Designing a nanobody against a helix-turn-helix protein

Our target is a helix-turn-helix (HTH) domain-containing protein from the archaeal family Sulfolobaceae, possibly just one domain of it. The site combines a helix near the N-terminus with neighbouring loops and the N-terminal tail.

The target sequence: MDMELTPRLQDIIEILKVKGEVNVQDLALQLKVSPKTAKGYVRELERLGYASMDESGNIKLALDNSNQIEKNS

The starting nanobody: QVQLVESGGGLVQPGGSLRLSCAASGITGGINVYGWYRQAPGKQRELVARSLGRGSTEYADSVKGRFTISRDNDKSTVYLQMNSLKPEDTAVYYCNIRNLNLDTVRISESWGQGTQVTVSS

Structure prediction before any mutation:
Amino acid sequence: MDMELTPRLQDIIEILKVKGEVNVQDLALQLKVSPKTAKGYVRELERLGYASMDESGNIKLALDNSNQIEKNS
Amino acid sequence: QVQLVESGGGLVQPGGSLRLSCAASGITGGINVYGWYRQAPGKQRELVARSLGRGSTEYADSVKGRFTISRDNDKSTVYLQMNSLKPEDTAVYYCNIRNLNLDTVRISESWGQGTQVTVSS
Repeated sequence: MDMELTPRLQDIIEILKVKGEVNVQDLALQLKVSPKTAKGYVRELERLGYASMDESGNIKLALDNSNQIEKNS
Repeated sequence: QVQLVESGGGLVQPGGSLRLSCAASGITGGINVYGWYRQAPGKQRELVARSLGRGSTEYADSVKGRFTISRDNDKSTVYLQMNSLKPEDTAVYYCNIRNLNLDTVRISESWGQGTQVTVSS
């Protein structure tokens, strides 16, 4: 069964594909929303398992390559 | 199309262990979130364990410390090691994958047919 992300969440995925890493404050500026609203979008992507945000607000896609390191340890 | 085949279920005494495997085929690139769910008779399907990107894992409170999810990306296989099994763990266990395709930005979800785990004296 196919599922769709909301258009806003799709936009964030596209931004992360292009930039690799983006700070949540810069994301908020690009999306023309408040930092609180941008954080809410990122938290949803984190809940789905597709993105992560660190304590400094830097956001990356949750790429599968990180899982191989734990498996081989 | 993604296909999932679970194995490793069976009948085990309380306190015993089982290791479930889920072999996946048809997986393409993107970001994959793997999960084990279970459904006991008359109950709703519930999350047991989830393997997220960047090595993160999540567990239902009822299985923490007893169950471990792991994955082998080279073999497209996810595992659930179940230790200290209790009668309450009796259920059909289902493997699940949610794939984010990075080209289309769409999520696809696939389920296995399930494997029975019965914990009984």

Every structure and binding effect here is a model's prediction, presumably a reasonable guess, but never a measurement. Numbering runs sequentially along each chain, without an antibody scheme. Replacements are always in the binder, and the residues they touch are the target's. We compare each candidate with the parent sequence, our best design up to that point.

Candidate 1 is Leu52Phe + Leu100Ile. Leu52, in CDR2, rests against Gly49, and Leu100, in CDR3, against Ile13 and Tyr50. Predicted binding suffers badly, and the model cannot place the binder confidently. Both positions stay hydrophobic, so shape may matter, though either replacement could be responsible.

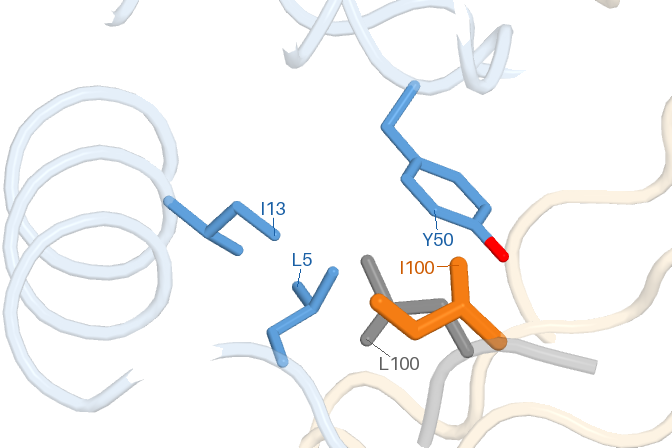
Leu100Ile beside Leu5, Ile13 and Tyr50, with the old side chain gray, the new one orange and target residues blue. These views use one predicted model apiece and draw its polar contacts as dashes; the text counts only contacts that most of the models share.

Candidate 2 is Arg98Pro + Arg106Gln, both in CDR3. The Arg98 backbone hydrogen-bonds to Tyr50, while Arg106 forms salt bridges with Asp2 and Glu4. Modelled binding trails far behind the parent's, with no reliable pose. Proline constrains the backbone and glutamine lacks a charge; either could hurt.

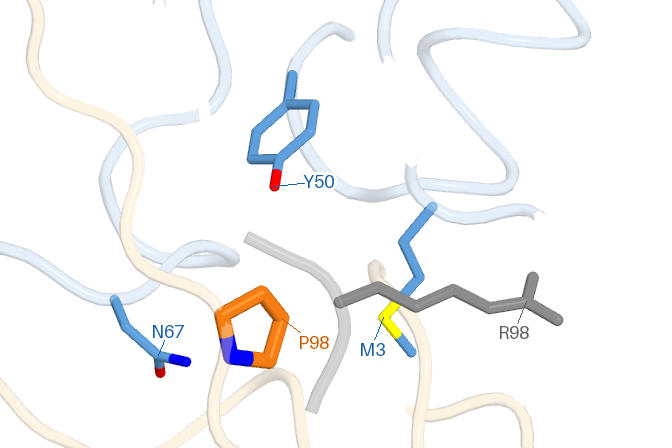
Arg98Pro with target Met3 and Tyr50.

Candidate 3 is Leu52Val + Leu102Gly. Leu52 meets Gly49, and Leu102, in CDR3, lies against Lys17 and bonds to it through the backbone. The pair produces much weaker predicted binding and an uncertain placement. Both remove nonpolar surface, and glycine may also loosen the loop.

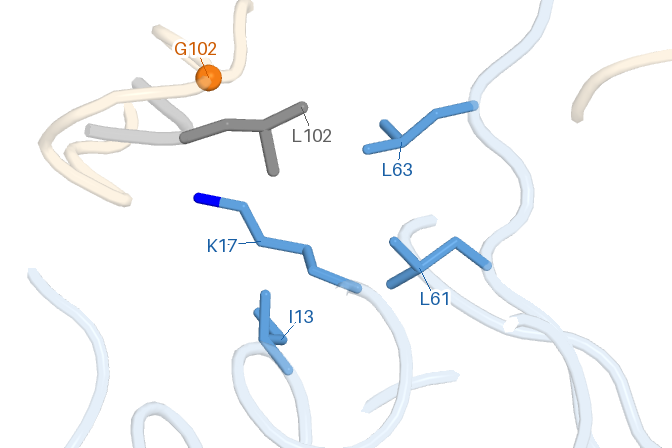
Leu102Gly with target Ile13 and Lys17.

Candidate 4 is Gly30Phe + Gly55Arg. These CDR1 and CDR2 glycines only graze Asp64 and Glu70, respectively. Expected binding suffers heavily, and no convincing complex emerges. Such faint contacts explain little, but the loops may need glycine's small size or backbone freedom.

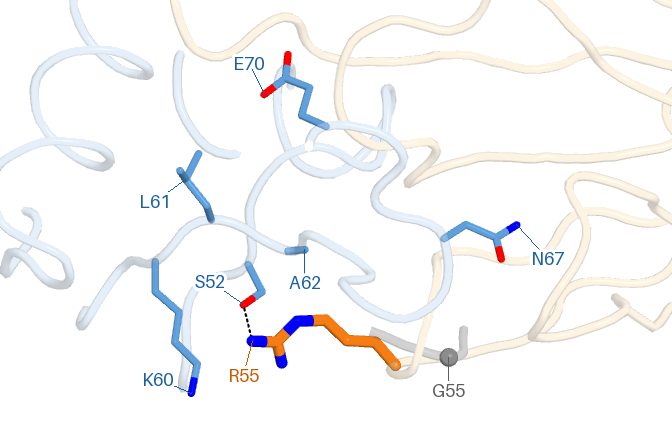
Gly55Arg with target Lys60, Ala62 and Glu70.

Candidate 5 is Asn32Pro. In CDR1, Asn32 hydrogen-bonds to Asp64 through both backbone and side chain. The variant's predicted binding surpasses the parent's, and we carry it forward. Yet Pro32 has no lasting target contact, so contacts cannot explain the gain. Perhaps proline holds CDR1 in a useful shape.

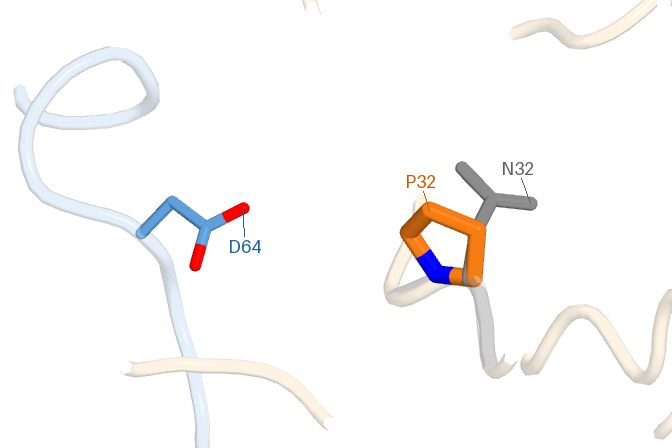
Asn32Pro with target Asp64.

Candidate 6 is Val105Ala. This CDR3 valine nestles against Gln10, Ile13 and Glu14, with a backbone hydrogen bond to Gln10. The replacement produces weaker computed binding. Alanine retains only the packing against Gln10, suggesting that valine's branches are needed to cover this face of the helix.

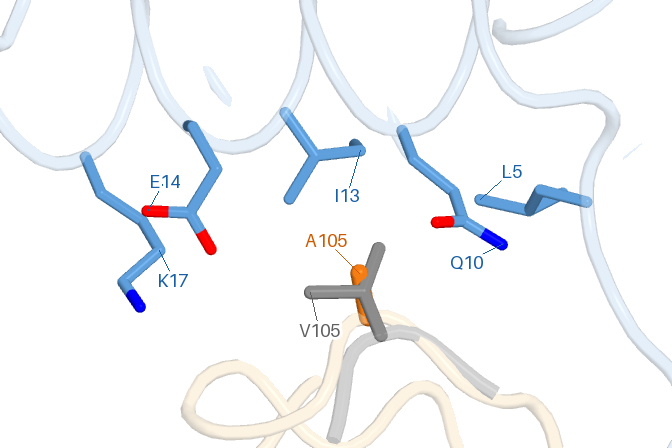
Val105Ala with target Gln10, Ile13 and Glu14.

Candidate 7 is Arg98Thr + Leu100Phe + Leu102Val. These CDR3 residues engage Tyr50, the Ile13 and Tyr50 patch, and Lys17, respectively. Predicted binding suffers severely, leaving no trustworthy pose. Reshaping so much of the loop may spoil its fit, but we cannot single out a cause.

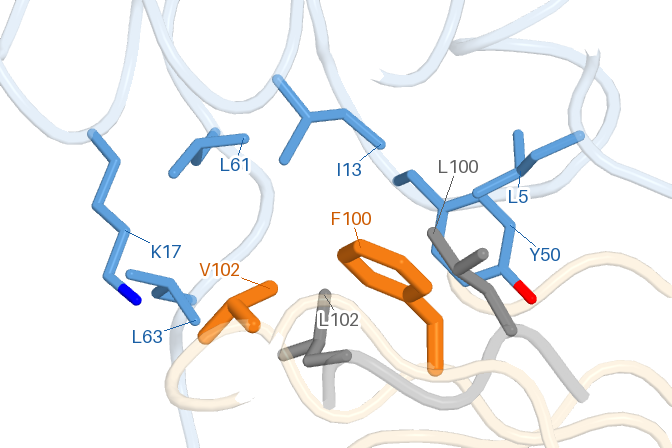
Leu100Phe and Leu102Val with target Ile13, Lys17 and Tyr50.

Candidate 8 is Arg98His + Leu100Val + Ser108Asn. Arg98 and Leu100 both engage Tyr50, while Ser108, also in CDR3, brushes Met1 and Asp2. Modelled binding falls well short of the parent's, and the placement is unreliable. Valine may be too short for the hydrophobic patch, although its companions cloud that reading.

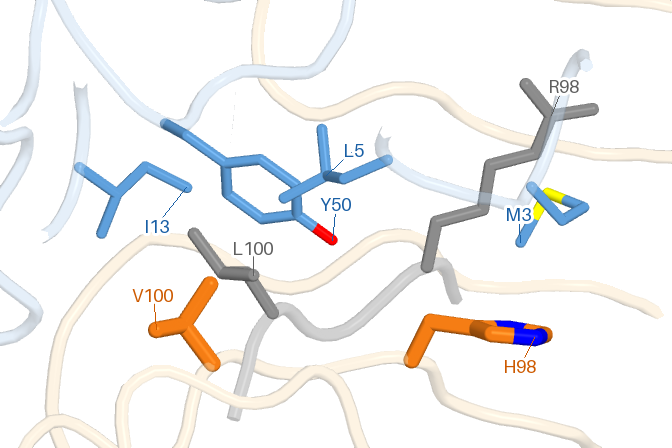
Leu100Val and Arg98His with target Met3, Ile13 and Tyr50.

Candidate 9 is Ile31Trp. In CDR1, Ile31 tucks among Tyr50, Leu61, Ala62 and Leu63. Tryptophan produces far weaker predicted binding, without a dependable pose. This replacement stands alone, so the position clearly matters to the model; the large indole probably cannot fit where isoleucine does.

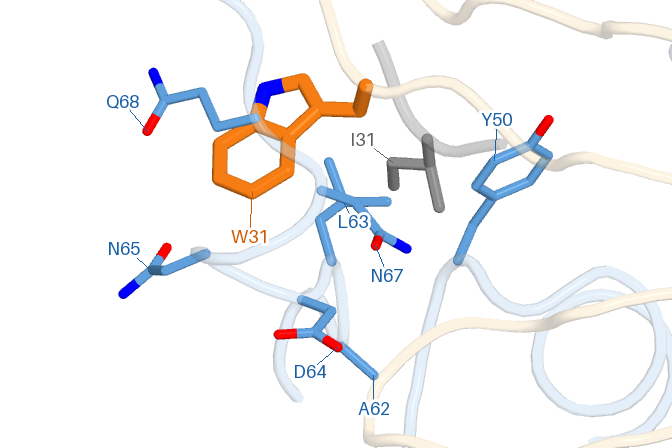
Ile31Trp with target Tyr50, Ala62 and Leu63.

Candidate 10 is Leu100Asn + Ser108Thr. Leu100 covers Ile13 and Tyr50, whereas Ser108 scarcely reaches Met1 and Asp2. Expected binding suffers greatly, and the model settles on no clear arrangement. A polar amide on a hydrophobic patch is the likelier problem, though it is not tested separately.

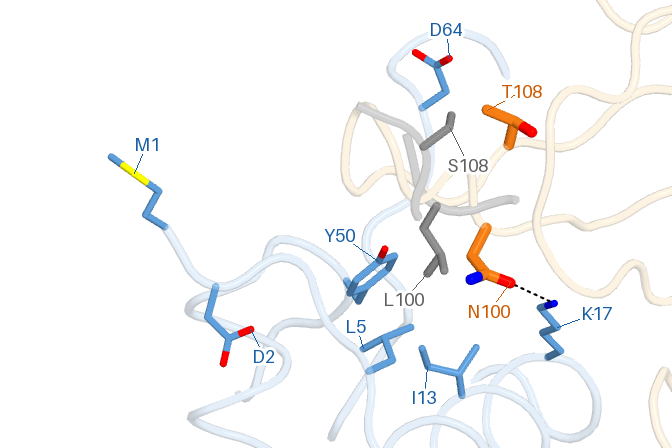
Leu100Asn and Ser108Thr with target Met1, Asp2, Ile13 and Tyr50.

Candidate 11 is Gly55Ala + Arg106Ile. In the current parent, Gly55 skims Asp64 and Arg106 pairs with Glu4. Computed binding trails the parent's. Ile106 leans on Asp2, Ala55 makes no stable contact, and the binder shifts. Its Pro32 gains Asn65, but its Arg50, Arg54 and Asn73 lose Arg47, Ala62 and Asp64, respectively. The missing salt bridge may contribute.

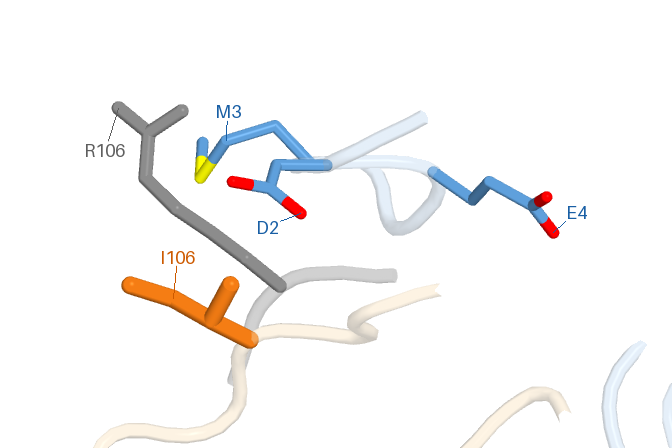
Arg106Ile with target Asp2, Met3 and Glu4.

Candidate 12 is Thr28Ile + Ser56Arg, in CDR1 and CDR2. Neither original residue consistently touches the target. Together they produce tighter predicted binding, and both join the parent sequence. Arg56 hydrogen-bonds to the backbone of Glu46 and Ile28 grazes Glu70, while binder Asn73 releases Asp64. Arginine's reach is a plausible explanation, though we cannot divide the credit.

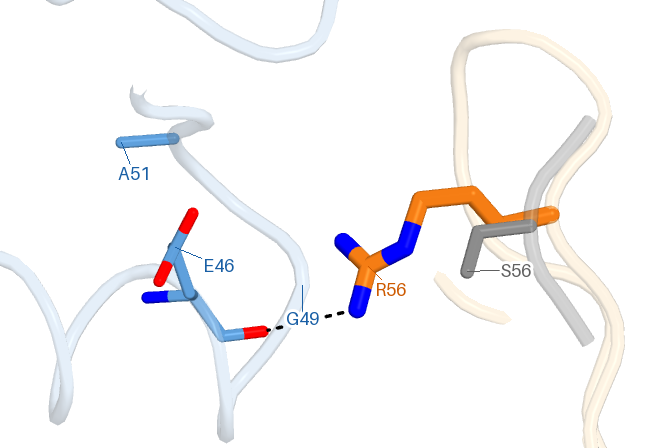
Ser56Arg with target Glu46, Gly49 and Ala51.

Candidate 13 is Asn99Asp + Leu100Phe. In CDR3, Asn99 lightly touches Tyr50, and Leu100 sits on Ile13 and Tyr50. Modelled binding suffers sharply. Phe100 adds Leu5 and binder Leu52 meets Gly49, but Asp99 loses contact. Binder Arg98 also loses its bond to Tyr50, and Val105 its bond to Gln10 and packing against Glu14. The ring or the new charge may displace the loop.

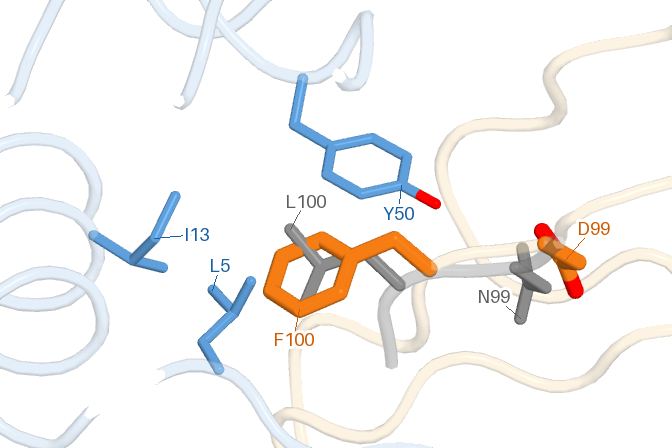
Leu100Phe and Asn99Asp with target Leu5, Ile13 and Tyr50.

Candidate 14 is Arg50Leu + Gly53Ser, both in CDR2. Binder Arg50 hydrogen-bonds to the backbone of Arg47, and Gly53 lies lightly against Gly49, Ala62 and Asp64. Predicted binding lags far behind the parent's. Ser53 packs against Ala62 and bonds to its backbone, but binder Arg54 loses Ala62 and Leu50 makes no steady contact. A lost anchor, crowding or both could be responsible.

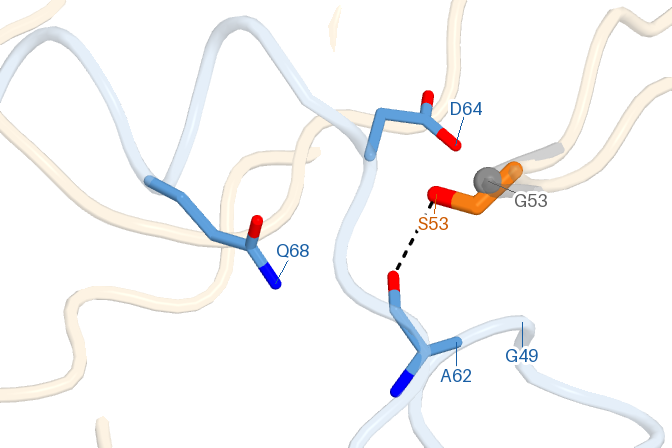
Gly53Ser with target Gly49, Ala62 and Asp64.

Candidate 15 is Arg54Gly + Arg98Lys + Asp103Ala. In CDR2, Arg54 rests on Ala62 and bonds through its backbone to Asp64, but sits near the like-charged Lys60. Arg98 bonds to Tyr50, and CDR3's Asp103 brushes Lys17. The combination produces tighter computed binding and becomes the parent sequence. Lys98 and Ala103 preserve the old contacts. Gly54 keeps Asp64 and pairs backbone to backbone with Ala62, Gly53 does likewise with Gly49, Gly55 bonds to Asp64, and Leu52 packs against Gly49. Shedding bulk and charge probably lets CDR2 settle closer, although Arg54Gly is not isolated.

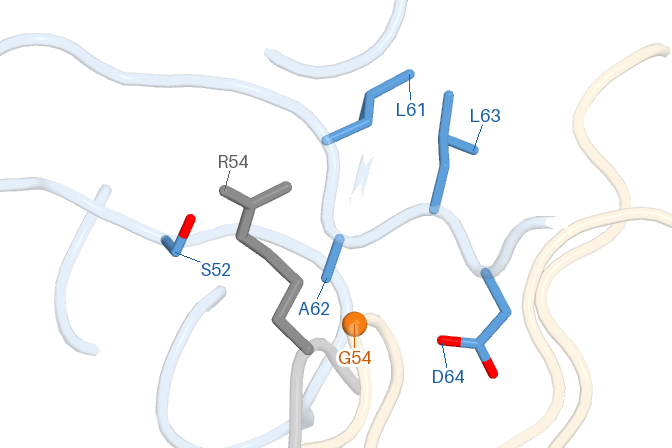
Arg54Gly with target Ala62, Leu63 and Asp64.

Candidate 16 is Ile28Thr + Lys98Glu + Ile107Val. Ile28 has no persistent contact, Lys98 bonds to Tyr50, and CDR3's Ile107 packs against Leu5 and Tyr50. Predicted binding suffers. Thr28 stays free, while Glu98 and Val107 keep the old contacts and add Met3, valine with a backbone bond too. Binder Arg106 gains a salt bridge to Asp2. These contacts don't explain the decline, though glutamate may be unwelcome near the acidic tail.

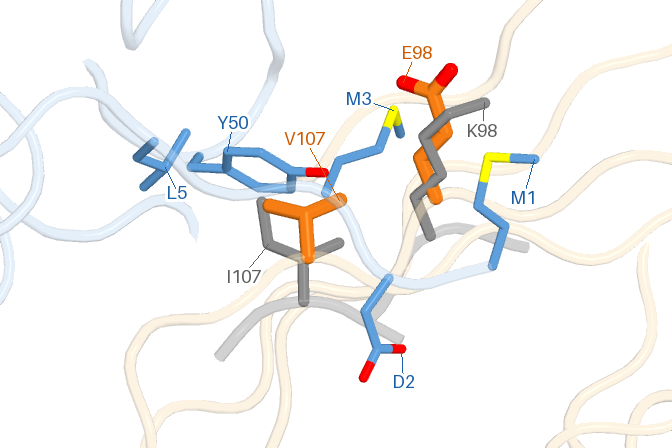
Ile107Val and Lys98Glu with target Met3, Leu5 and Tyr50.

Candidate 17 is Gly53Arg. Gly53 now pairs its backbone with that of Gly49. Expected binding falls far below the parent's. Arginine packs along Ala62, Leu63 and Asp64 and bonds to the backbone of the first two, but the binder shifts. Its Leu52 leaves Gly49, and its Gly54 loses the bonds to Ala62 and Asp64. As with serine earlier, a side chain here seems to disturb its neighbours.

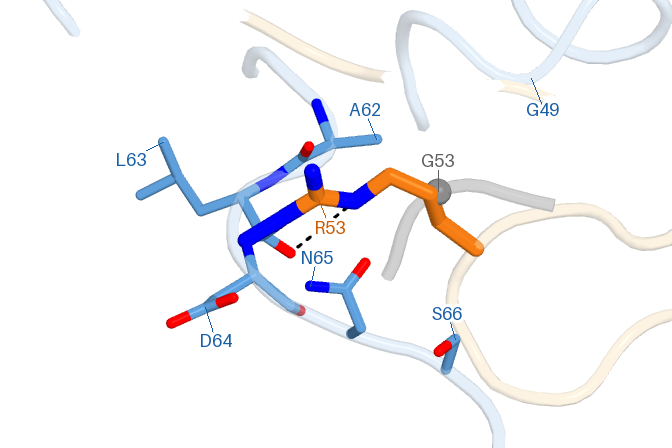
Gly53Arg with target Gly49, Ala62, Leu63 and Asp64.

Candidate 18 is Gly54Lys + Leu102Gly. Through their backbones, Gly54 bonds to Ala62 and Asp64, and Leu102 to Lys17. The pair produces much weaker predicted binding. Neither new residue holds a contact, the binder moves, and its Gly53 and Gly55 lose their bonds to Gly49 and Asp64. Lysine may restore the bulk and repulsion arginine had, but Leu102Gly also featured in an earlier large loss.

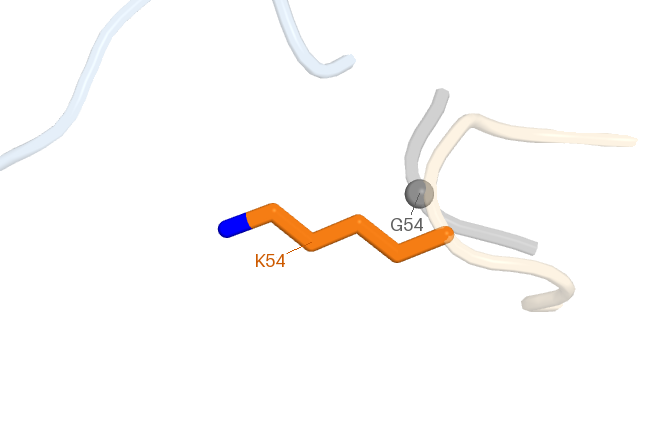
Gly54Lys, with the parent binder overlaid on the candidate and no target residue near enough to draw.

The best design overall is candidate 15, carrying Thr28Ile + Asn32Pro + Arg54Gly + Ser56Arg + Arg98Lys + Asp103Ala. Its predicted binding is far better than the starting nanobody's, and its interface is modelled confidently.

The final sequence: QVQLVESGGGLVQPGGSLRLSCAASGIIGGIPVYGWYRQAPGKQRELVARSLGGGRTEYADSVKGRFTISRDNDKSTVYLQMNSLKPEDTAVYYCNIKNLNLATVRISESWGQGTQVTVSS

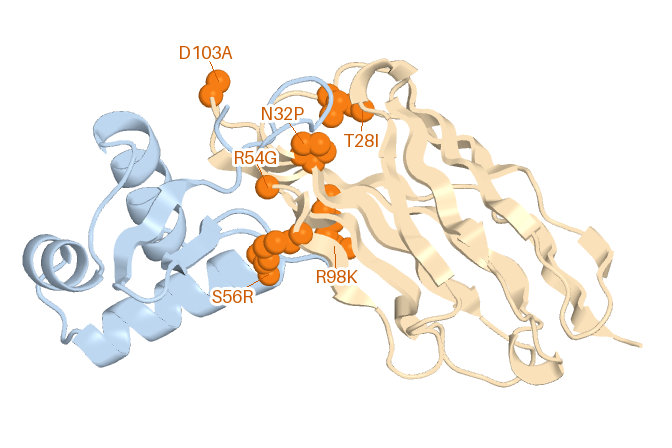
The whole final complex, with the target pale blue, the binder pale orange and side chains that differ from the start as orange spheres.

So what does this target want? The predictions favor medium-sized aliphatic side chains around its Tyr50 and the nearby helix: binder Ile31, Val33, Leu100, Val105 and Ile107, with Leu102 beside Lys17. Tryptophan at 31 and alanine at 105 each weaken predicted binding alone. Every candidate replacing Leu100 fares much worse, though always with other changes.

In CDR2, the predictions favor glycines at 53 to 55, letting the backbone bond to the target's Gly49, Ala62 and Asp64. Around them, binder Arg50 and Arg56 reach the backbone of Arg47 and Glu46, and framework Arg71 pairs with Asp64. Proline is preferred to asparagine at 32, and the better designs keep a basic residue at 98 and arginine at 106. The main things to avoid are bulk in the glycine stretch, reshaping the hydrophobic anchors, and adding contacts at the cost of neighbouring backbone bonds.